The target was the inhibitor I9 domain of subtilisin-like protease 9 from Arthroderma otae, and the binder was a nanobody; residues are numbered sequentially along each chain as shown.
Target: SYIVVMKGAVTEAEFKDHQVWASRIHRRSKRDGAADGLDGLKTTFDFQGFKAYCGTFDKESIERITRSSDVDYVEADRVVKM
Starting binder: EVQLQASGGGLVQAGGSLRLSCAASGRISRLLVMAWFRQAPGKEREFVTAINWRRGSTSYTDSVKGRFTISRDNAKNTVYLEMNSLKPEDTAVYYCATVVLGVDSETGDLRIPLYWGQGTQVTVSS

Co-folded model of the target and the binder:
Amino acid sequence: SYIVVMKGAVTEAEFKDHQVWASRIHRRSKRDGAADGLDGLKTTFDFQGFKAYCGTFDKESIERITRSSDVDYVEADRVVKM
Amino acid sequence: EVQLQASGGGLVQAGGSLRLSCAASGRISRLLVMAWFRQAPGKEREFVTAINWRRGSTSYTDSVKGRFTISRDNAKNTVYLEMNSLKPEDTAVYYCATVVLGVDSETGDLRIPLYWGQGTQVTVSS
Repeated sequence: SYIVVMKGAVTEAEFKDHQVWASRIHRRSKRDGAADGLDGLKTTFDFQGFKAYCGTFDKESIERITRSSDVDYVEADRVVKM
Repeated sequence: EVQLQASGGGLVQAGGSLRLSCAASGRISRLLVMAWFRQAPGKEREFVTAINWRRGSTSYTDSVKGRFTISRDNAKNTVYLEMNSLKPEDTAVYYCATVVLGVDSETGDLRIPLYWGQGTQVTVSS
């Protein structure tokens, strides 16, 4: 699992566009078999300019998401690494 | 469960200063945002300021820019609000709020819960 945190300057419209884009990346990866058992984007959050979402993505997909100019940072679920 | 303890409120004359603090405690994996809101009598709670915990970047509502400063102490999980040049319009109950990274104990999924403190009264007399 990952949480994706958007940059502070990202607008509501840009956040929605990013979500569509991230969902397309997951759909492609799932079609290619790399993301079997993964759900992609699951939950979004918007609190007074703090914009983030949670999801399950394969490693290649999350690496692409992390490189987006709209993304501030990505955190992984610490429990999974144990 | 996260608990927020806000303090530092009080009565001050217009033009004066106050410093609020809010300490987060409990089951905290990681703080993401800490923020201050305020609510004057008969009005809706309104956003005042927030700080992105990891980056330290801040945002302010227009009416407090240049007068209020949010800061953090990472080691203490504590946020501060320095309020200068206070006006009677700043009179309100000030609430701290936090967004934290959580894990759903039943599913193991990541979550982003929001917690609120009880508030501290700030009264600015003319």
The structures and the effects on binding given here are all computed; they are plausible expectations from a structural model, and none has been tested by measurement.

The first candidate carried the replacement Leu110 to Lys in CDR3. Leu110 had rested against Ser1, Tyr2 and Asp77 of the target. The sequence containing Leu110 to Lys was predicted to bind the target more loosely, and the starting binder remained the running best. The model could not place the lysine side chain with confidence. A likely reason is that a charged chain was a poor substitute for a nonpolar one among these residues, even with the acidic Asp77 nearby.

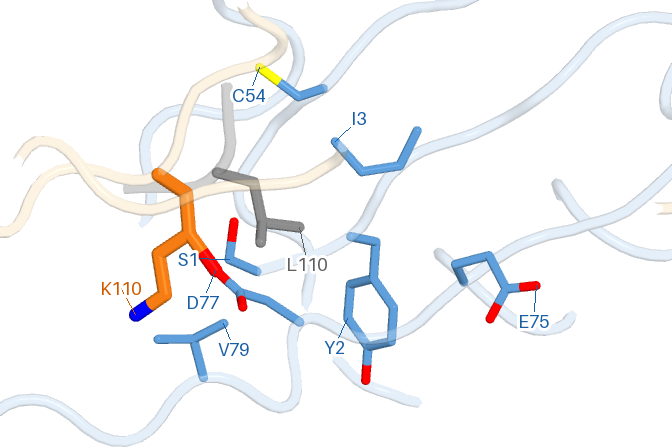
Close-up of Leu110 to Lys with target residues Ser1, Tyr2, Ile3, Cys54, Glu75, Asp77 and Val79; the old side chain is gray, the new one orange and the target's residues blue. In every panel, a dashed line is a polar contact in that particular model; the text counts only contacts that most of the models share.

The next candidate combined Val33 to Leu in CDR1 with Arg111 to Lys in CDR3. Val33 had touched the target's Phe50, while Arg111 had no steady contact with the target. Variant Val33 to Leu with Arg111 to Lys, modelled against the target: no real change in predicted affinity. The running best was kept. Leu33 reached Phe47 as well as Phe50, but the binder's Ala35 and Val99 lost their contacts with Phe47, and Lys111 still touched nothing steadily. The new contact was probably offset by those losses.

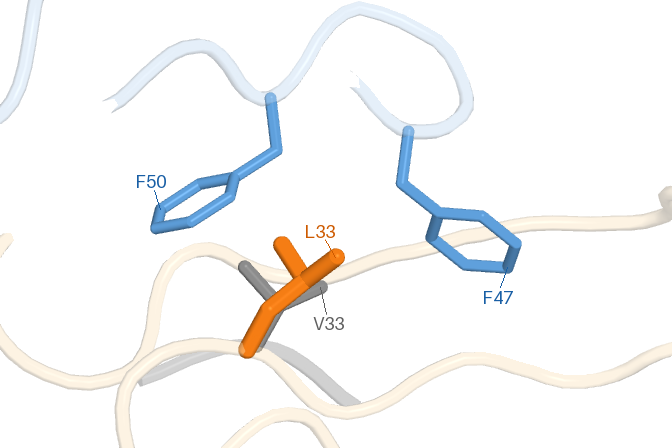
Close-up of Val33 to Leu with target residues Phe47 and Phe50.

Two replacements followed together, Arg30 to Asp in CDR1 and Gly108 to Ile in CDR3. Arg30 had lain against the target's Glu75 and formed a salt bridge with it, though the like-charged Arg78 was close by. Gly108 had made only slight contact with Asp77. Entry note: the Arg30 to Asp, Gly108 to Ile variant of this binder was predicted to bind the target less tightly than the running best, which stayed in place. Neither new side chain had a dependable position. Repulsion between Asp30 and Glu75 may have contributed, but the pair does not show which replacement mattered.

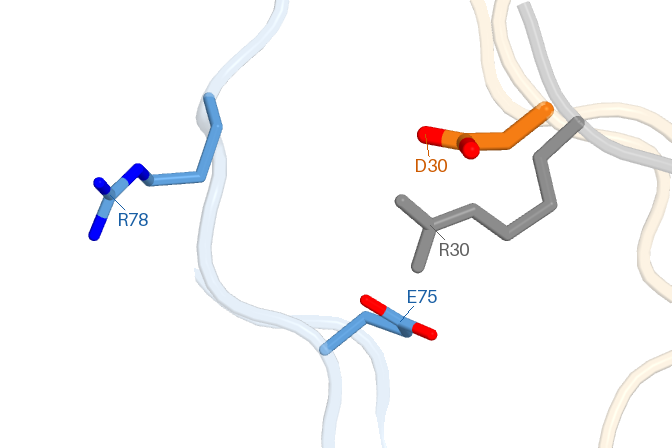
Close-up of Arg30 to Asp with target residues Glu75 and Arg78.

The candidate after that paired Pro113 to Asn with Leu114 to Val, both in CDR3. Pro113 had no steady target contact; Leu114 had touched Phe47. Mutant: Pro113 to Asn, Leu114 to Val; predicted classification: affinity-enhancing. Both replacements were carried forward in a new running best. Val114 touched Phe45 as well as Phe47, Asn113 remained without steady contact, and Ala35 lost its contact with Phe47. The more compact valine may have suited the two aromatic rings better, although the gain belongs to the pair.

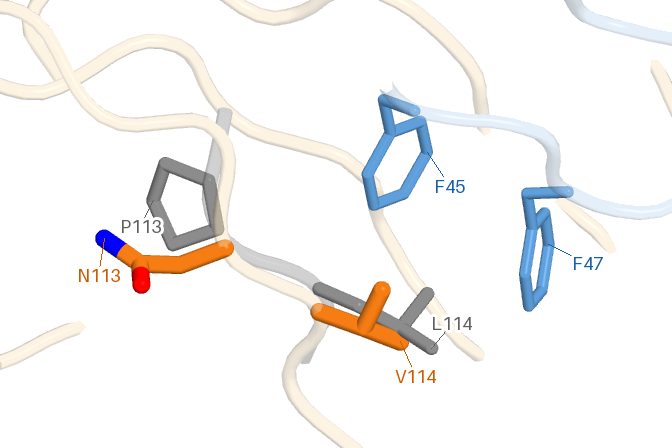
Close-up of Leu114 to Val and Pro113 to Asn with target residues Phe45 and Phe47.

Arg54 to Asn in CDR2 and Leu110 to Phe in CDR3 were then introduced together. Arg54 had covered the target's Tyr73 and formed a salt bridge with Glu75; Leu110 now touched Ser1, Tyr2, Cys54 and Asp77. The sequence containing both replacements was predicted to bind the target more loosely, and the running best was unchanged. Neither Asn54 nor Phe110 could be positioned reliably. The bulk of the phenylalanine ring may have been hard to fit where leucine had been, but a cost from Asn54 cannot be excluded.

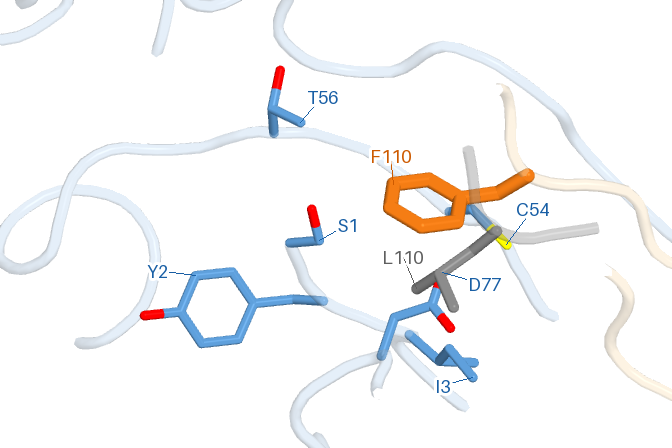
Close-up of Leu110 to Phe with target residues Ser1, Tyr2, Ile3, Cys54, Thr56 and Asp77.

A single replacement, Val114 to Asn, returned to the CDR3 position that had been in contact with Phe45 and Phe47. Variant Val114 to Asn, modelled against the target: a loss in predicted affinity. The candidate was not carried forward. Asn114 still touched both phenylalanines, so the contacts alone do not account for the loss. The likely difference is polarity, since an amide is a weaker match than valine for aromatic rings.

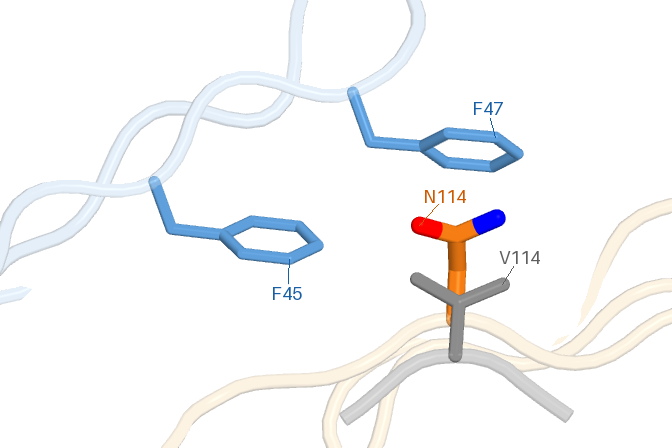
Close-up of Val114 to Asn with target residues Phe45 and Phe47.

Arg54 to Tyr in CDR2 was next combined with Leu101 to Glu in CDR3. Arg54 had its contact with Tyr73 and its salt bridge with Glu75, and Leu101 had touched Ile3. Entry note: the Arg54 to Tyr, Leu101 to Glu variant was predicted to bind the target about as tightly as the running best, which was retained. Tyr54 kept Tyr73 but not the salt bridge. Glu101 kept Ile3 but came near the like-charged Glu75. Elsewhere, Leu110 gained a contact with Ile3 and Asp109 one with Ser1, while Leu32 lost Ile3 and Arg30 came close to Arg78. These small gains and losses may have balanced, but the separate effects are unknown.

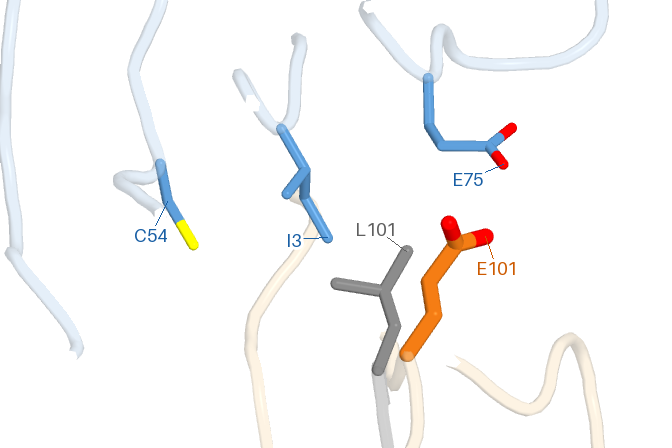
Close-up of Leu101 to Glu with target residues Ile3, Cys54 and Glu75.

The following candidate carried Ala97 to Arg and Leu101 to Trp, both in CDR3. Ala97 had only grazed the target's Phe47, and Leu101 had rested on Ile3. Mutant: Ala97 to Arg, Leu101 to Trp; predicted classification: affinity-reducing. The running best stood. The model gave no trustworthy placement for either side chain. Both were much larger than the residues they replaced, so crowding is a reasonable inference, without showing which one was responsible.

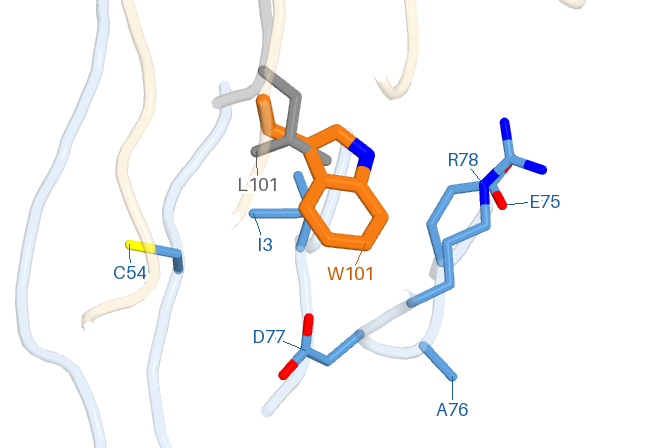
Close-up of Leu101 to Trp with target residues Ile3, Cys54, Glu75, Ala76, Asp77 and Arg78.

Val33 to Thr in CDR1 and Val99 to Ile in CDR3 were then tried together. Val33 had touched Phe50, and Val99 had touched Phe45 and Phe47. The sequence containing Val33 to Thr and Val99 to Ile was predicted to bind the target more loosely, and neither replacement was kept. Both new side chains lacked a settled position. Threonine's hydroxyl may have been unwelcome beside Phe50, but the larger isoleucine could equally have contributed.

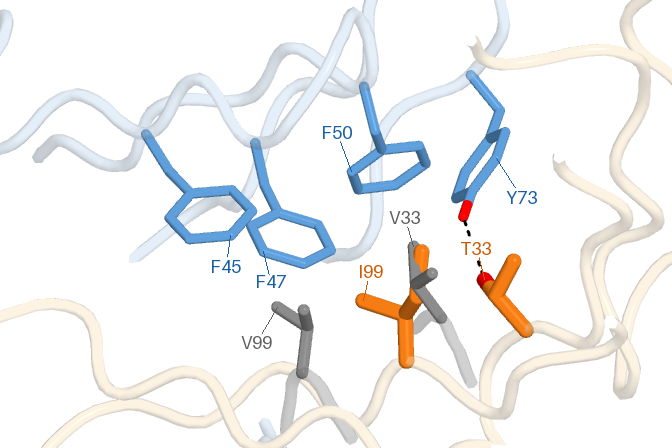
Close-up of Val99 to Ile and Val33 to Thr with target residues Phe45, Phe47, Phe50 and Tyr73.

Arg54 to Lys was examined alone. This CDR2 residue still covered Tyr73 and held a salt bridge with Glu75. Variant Arg54 to Lys, modelled against the target: no appreciable change in predicted affinity. The running best was kept. Lys54 preserved both interactions, and the binder's Trp116 gained a contact with the target's Phe47. Retention of the positive charge opposite Glu75 probably explains why the exchange was tolerated.

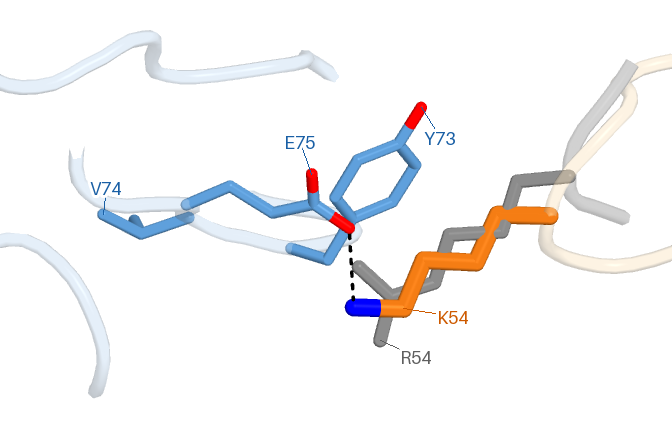
Close-up of Arg54 to Lys with target residues Tyr73, Val74 and Glu75.

Arg30 to Met in CDR1 and Val99 to Leu in CDR3 came next as a pair. Arg30 had contacted Glu75 and formed a salt bridge with it; Val99 had touched Phe45 and Phe47. Entry note: the Arg30 to Met, Val99 to Leu variant was predicted to bind the target far more tightly than the running best, and it took that place with both replacements. Met30 touched Glu75 and Val79, while Leu99 added Phe50 to its earlier contacts. Ser29 gained Val80, and Val33 and Ala35 gained Phe47. In exchange, the binder's Phe37 lost Gln48, Arg55 lost a hydrogen bond to the backbone of Asp72, and Ile112 lost Cys54. Removing a positive charge from the neighborhood of Arg78 may have helped, but the pair shared the credit at this stage.

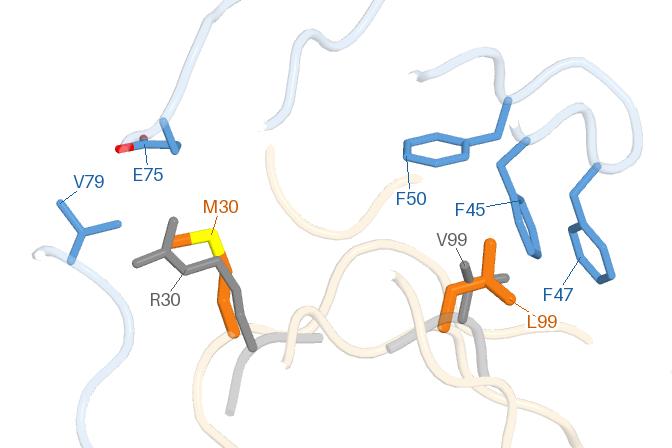
Close-up of Val99 to Leu and Arg30 to Met with target residues Phe45, Phe47, Phe50, Glu75 and Val79.

The next candidate carried Leu99 to Val, restoring the starting residue at this CDR3 position. Leu99 had touched Phe45, Phe47 and Phe50. Mutant: Leu99 to Val; predicted classification: affinity-enhancing. It became the running best, with Met30, Asn113 and Val114 retained. Val99 gave up Phe50, and Ser29 lost Val80, but Phe37 regained Gln48, Ile112 regained Cys54 and Val114 regained Phe47. The smaller side chain may have let its neighbors settle. Because this binder differed from the running best before the previous pair only by Met30, Arg30 to Met was favorable by itself in the model.

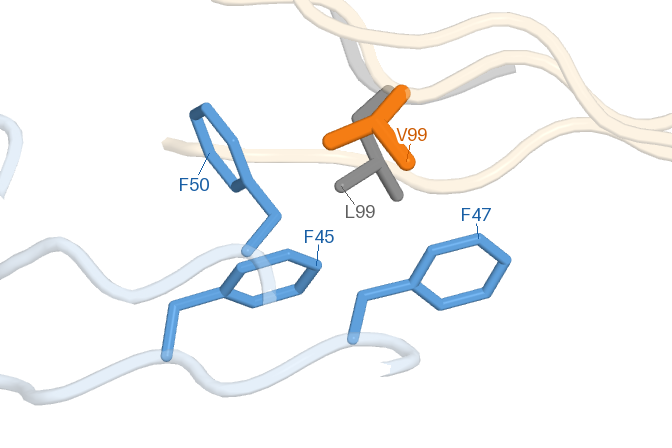
Close-up of Leu99 to Val with target residues Phe45, Phe47 and Phe50.

Leu32 to Asp in CDR1 and Leu110 to Trp in CDR3 were introduced together. Leu32 had touched Phe50. Leu110 had contacted Ser1, Tyr2, Ile3, Asp77 and Val80, with a hydrogen bond from its backbone to Ser1. The sequence containing both replacements was predicted to bind the target far more loosely, and the running best was unchanged. Neither side chain was placed with confidence. A charge beside Phe50 and a bulky ring at position 110 are both plausible causes.

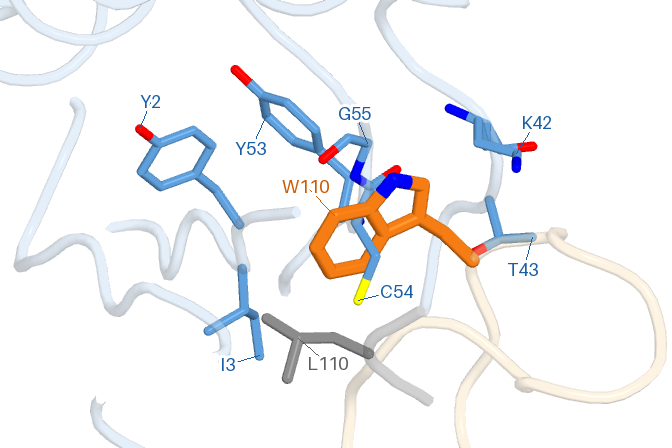
Close-up of Leu110 to Trp, laid onto the earlier design's pose, with target residues Tyr2, Ile3, Lys42, Thr43, Tyr53, Cys54 and Gly55.

Leu110 to Trp was then modelled alone, replacing the same broad set of contacts and the backbone hydrogen bond. Variant Leu110 to Trp, modelled against the target: a large loss in predicted affinity. It was not carried forward. Trp110 touched Ser1, Asp77 and Arg78, but lost Tyr2, Ile3, Val80 and the hydrogen bond. New contacts from Leu32 to Ile3 and Val99 to Phe50, and a hydrogen bond from Arg55 to the backbone of Asp72, did not compensate. The tryptophan was probably too large for leucine's place.

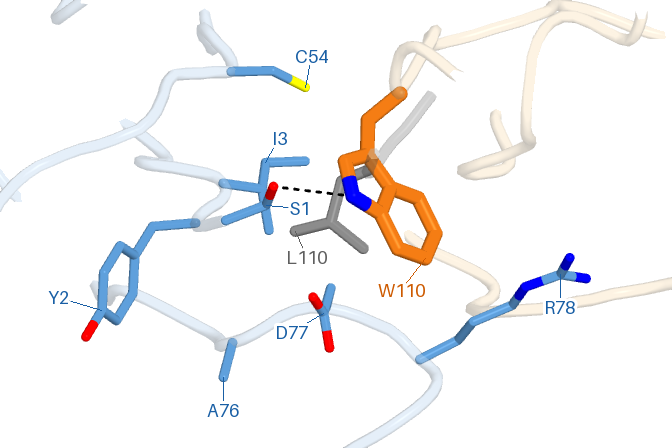
Close-up of Leu110 to Trp with target residues Ser1, Tyr2, Ile3, Cys54, Ala76, Asp77 and Arg78.

Another candidate joined Val103 to Ile with Leu110 to Trp, both in CDR3. Val103 had touched Val80, and Leu110 had its contacts from Ser1 to Val80 as before. Entry note: the Val103 to Ile, Leu110 to Trp variant was predicted to bind the target far less tightly than the running best, which was kept. Ile103 had no steady contact, and Trp110 touched Ile3, Ala76 and Asp77. The result agreed with that of Trp110 alone, so its bulk was again the likely main problem.

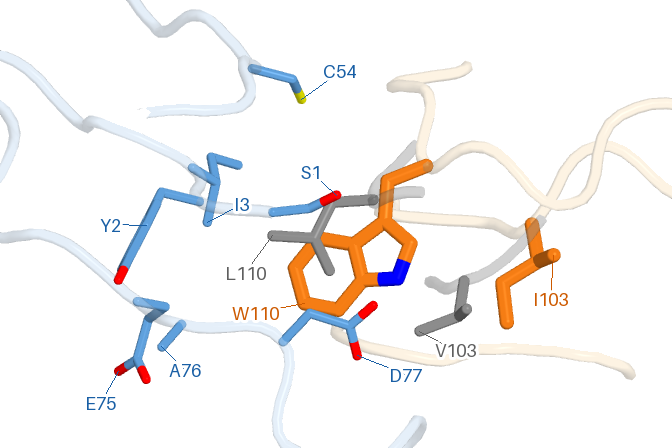
Close-up of Leu110 to Trp and Val103 to Ile with target residues Ser1, Tyr2, Ile3, Cys54, Glu75, Ala76 and Asp77.

Met30 to Arg in CDR1 was paired with Gly102 to Leu in CDR3. Met30 had touched Glu75, and Gly102 had been only marginally in contact with Val80. Mutant: Met30 to Arg, Gly102 to Leu; predicted classification: strongly affinity-reducing. The running best kept Met30 and Gly102. Arg30 recovered its salt bridge with Glu75 but again lay near Arg78, and Leu102 found no steady contact. The binder also shifted on the target, and Leu110 lost Val80 and its backbone hydrogen bond to Ser1. Repulsion from Arg78 may have contributed; the share due to Leu102 is unknown.

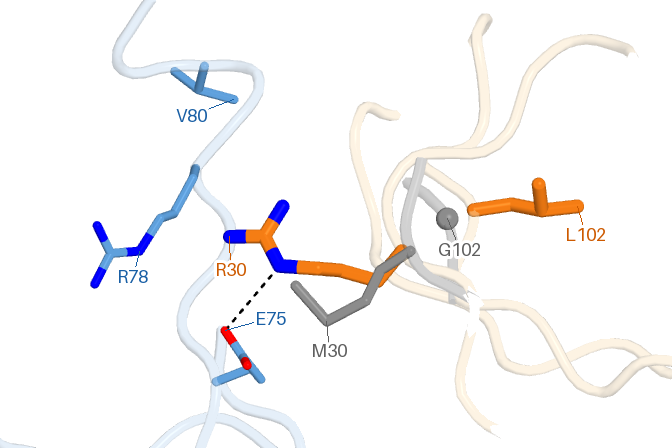
Close-up of Met30 to Arg and Gly102 to Leu with target residues Glu75, Arg78 and Val80.

Leu110 to Trp was next accompanied by Arg111 to Ala, also in CDR3. Leu110 still had its wide contacts and backbone hydrogen bond, whereas Arg111 had no steady target contact. The sequence containing both replacements was predicted to bind the target far more loosely, and the running best remained. Trp110 touched Tyr2, Ile3 and Asp77 and formed a hydrogen bond with Asp77, but lost Ser1 and Val80. Ala111 made no steady contact. The new hydrogen bond evidently did not offset the poor fit inferred for tryptophan.

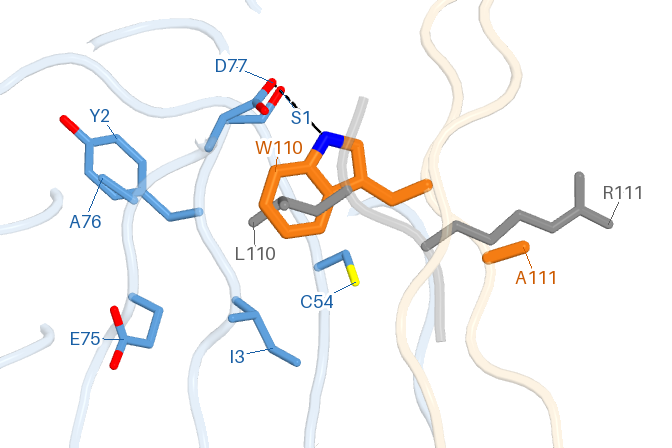
Close-up of Leu110 to Trp and Arg111 to Ala with target residues Ser1, Tyr2, Ile3, Cys54, Glu75, Ala76 and Asp77.

Val103 to Ile was also modelled alone, at the CDR3 position that touched Val80. Variant Val103 to Ile, modelled against the target: no clear change in predicted affinity. The running best was retained. Ile103 touched Val80 and Lys81, while Val114 lost Phe47. The two side chains are similarly nonpolar, which probably made the exchange nearly neutral.

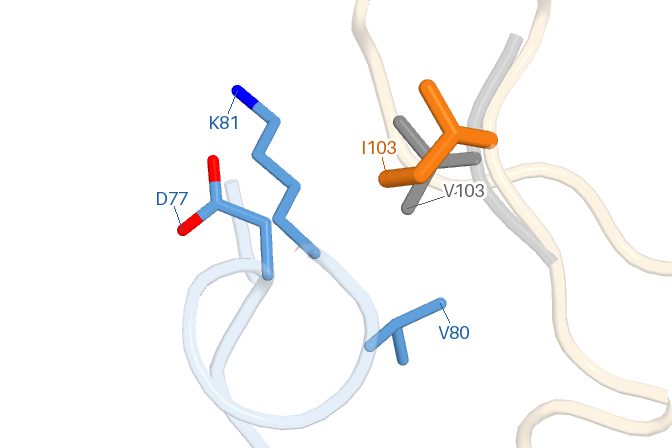
Close-up of Val103 to Ile with target residues Asp77, Val80 and Lys81.

Leu32 to Asp in CDR1 was then combined with Val103 to Ile in CDR3. Leu32 had touched Phe50, and Val103 had touched Val80. Entry note: the Leu32 to Asp, Val103 to Ile variant was predicted to bind the target far less tightly than the running best, which was not displaced. Asp32 stayed against Phe50 and gained a salt bridge with Arg78, but the binder shifted. Ile103 moved to Ser1, Tyr2, Ile3 and Cys54; Met30 left Glu75 for Arg78, and Val99 lost Phe47. Since Ile103 alone had been nearly neutral, the charge at position 32 was the likelier cause.

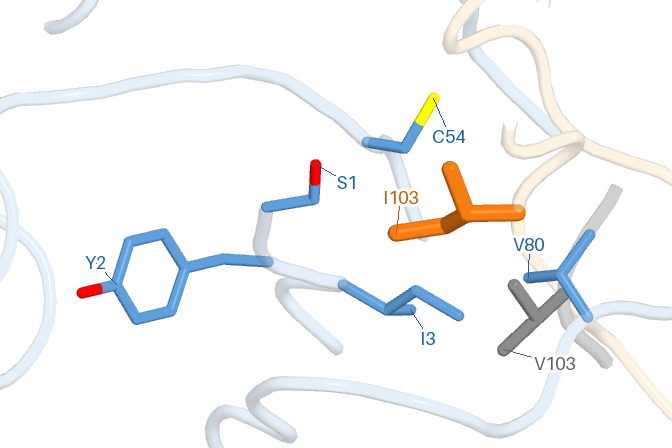
Close-up of Val103 to Ile with target residues Ser1, Tyr2, Ile3, Cys54 and Val80.

The overall best was therefore the starting binder with Arg30 to Met, Pro113 to Asn and Leu114 to Val. It was predicted to bind far more tightly than the start, with moderate confidence in the modelled interface.
Best binder: EVQLQASGGGLVQAGGSLRLSCAASGRISMLLVMAWFRQAPGKEREFVTAINWRRGSTSYTDSVKGRFTISRDNAKNTVYLEMNSLKPEDTAVYYCATVVLGVDSETGDLRINVYWGQGTQVTVSS

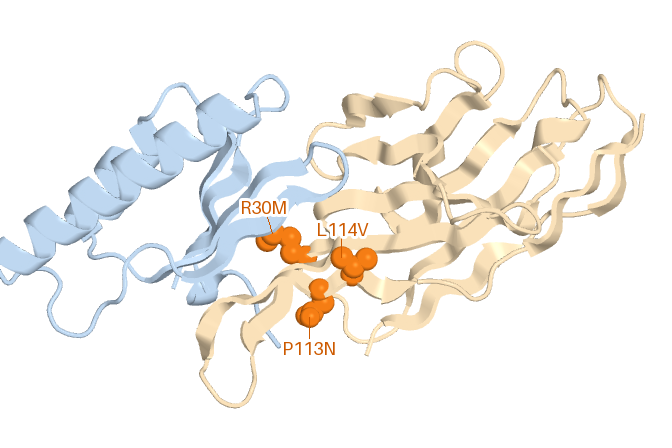
The whole final complex, with the target pale blue, the binder pale orange and the side chains that differ from the start shown as orange spheres.

Overall, the predictions favored a binder with a nonpolar center and a few well-placed charges. The target's Phe45, Phe47 and Phe50 called for compact nonpolar side chains: valine at 99 was preferred to leucine, and valine at 114 to asparagine. Valine or leucine appeared acceptable at 33, and leucine suited 32, where both candidates with aspartate fared far worse. Leucine at 110 was the clearest requirement, as lysine and tryptophan each failed alone and phenylalanine did so in a pair. Position 103 accepted valine or isoleucine against Val80.

Near Glu75 and Arg78, uncharged methionine was favored at position 30 over arginine, despite the latter's salt bridge. At 54, arginine and lysine were equivalent, each pairing with Glu75 and covering Tyr73. Arg55 and Asp109 formed salt bridges with the target's Asp72 and Lys42 and are sensible to keep, though neither was varied. The main things to avoid were bulky rings at 110, polar groups against the phenylalanines and a negative charge at 32. The effects of Asn113, Thr33, Trp101 and Leu102 remain uncertain because each was modelled only alongside another replacement.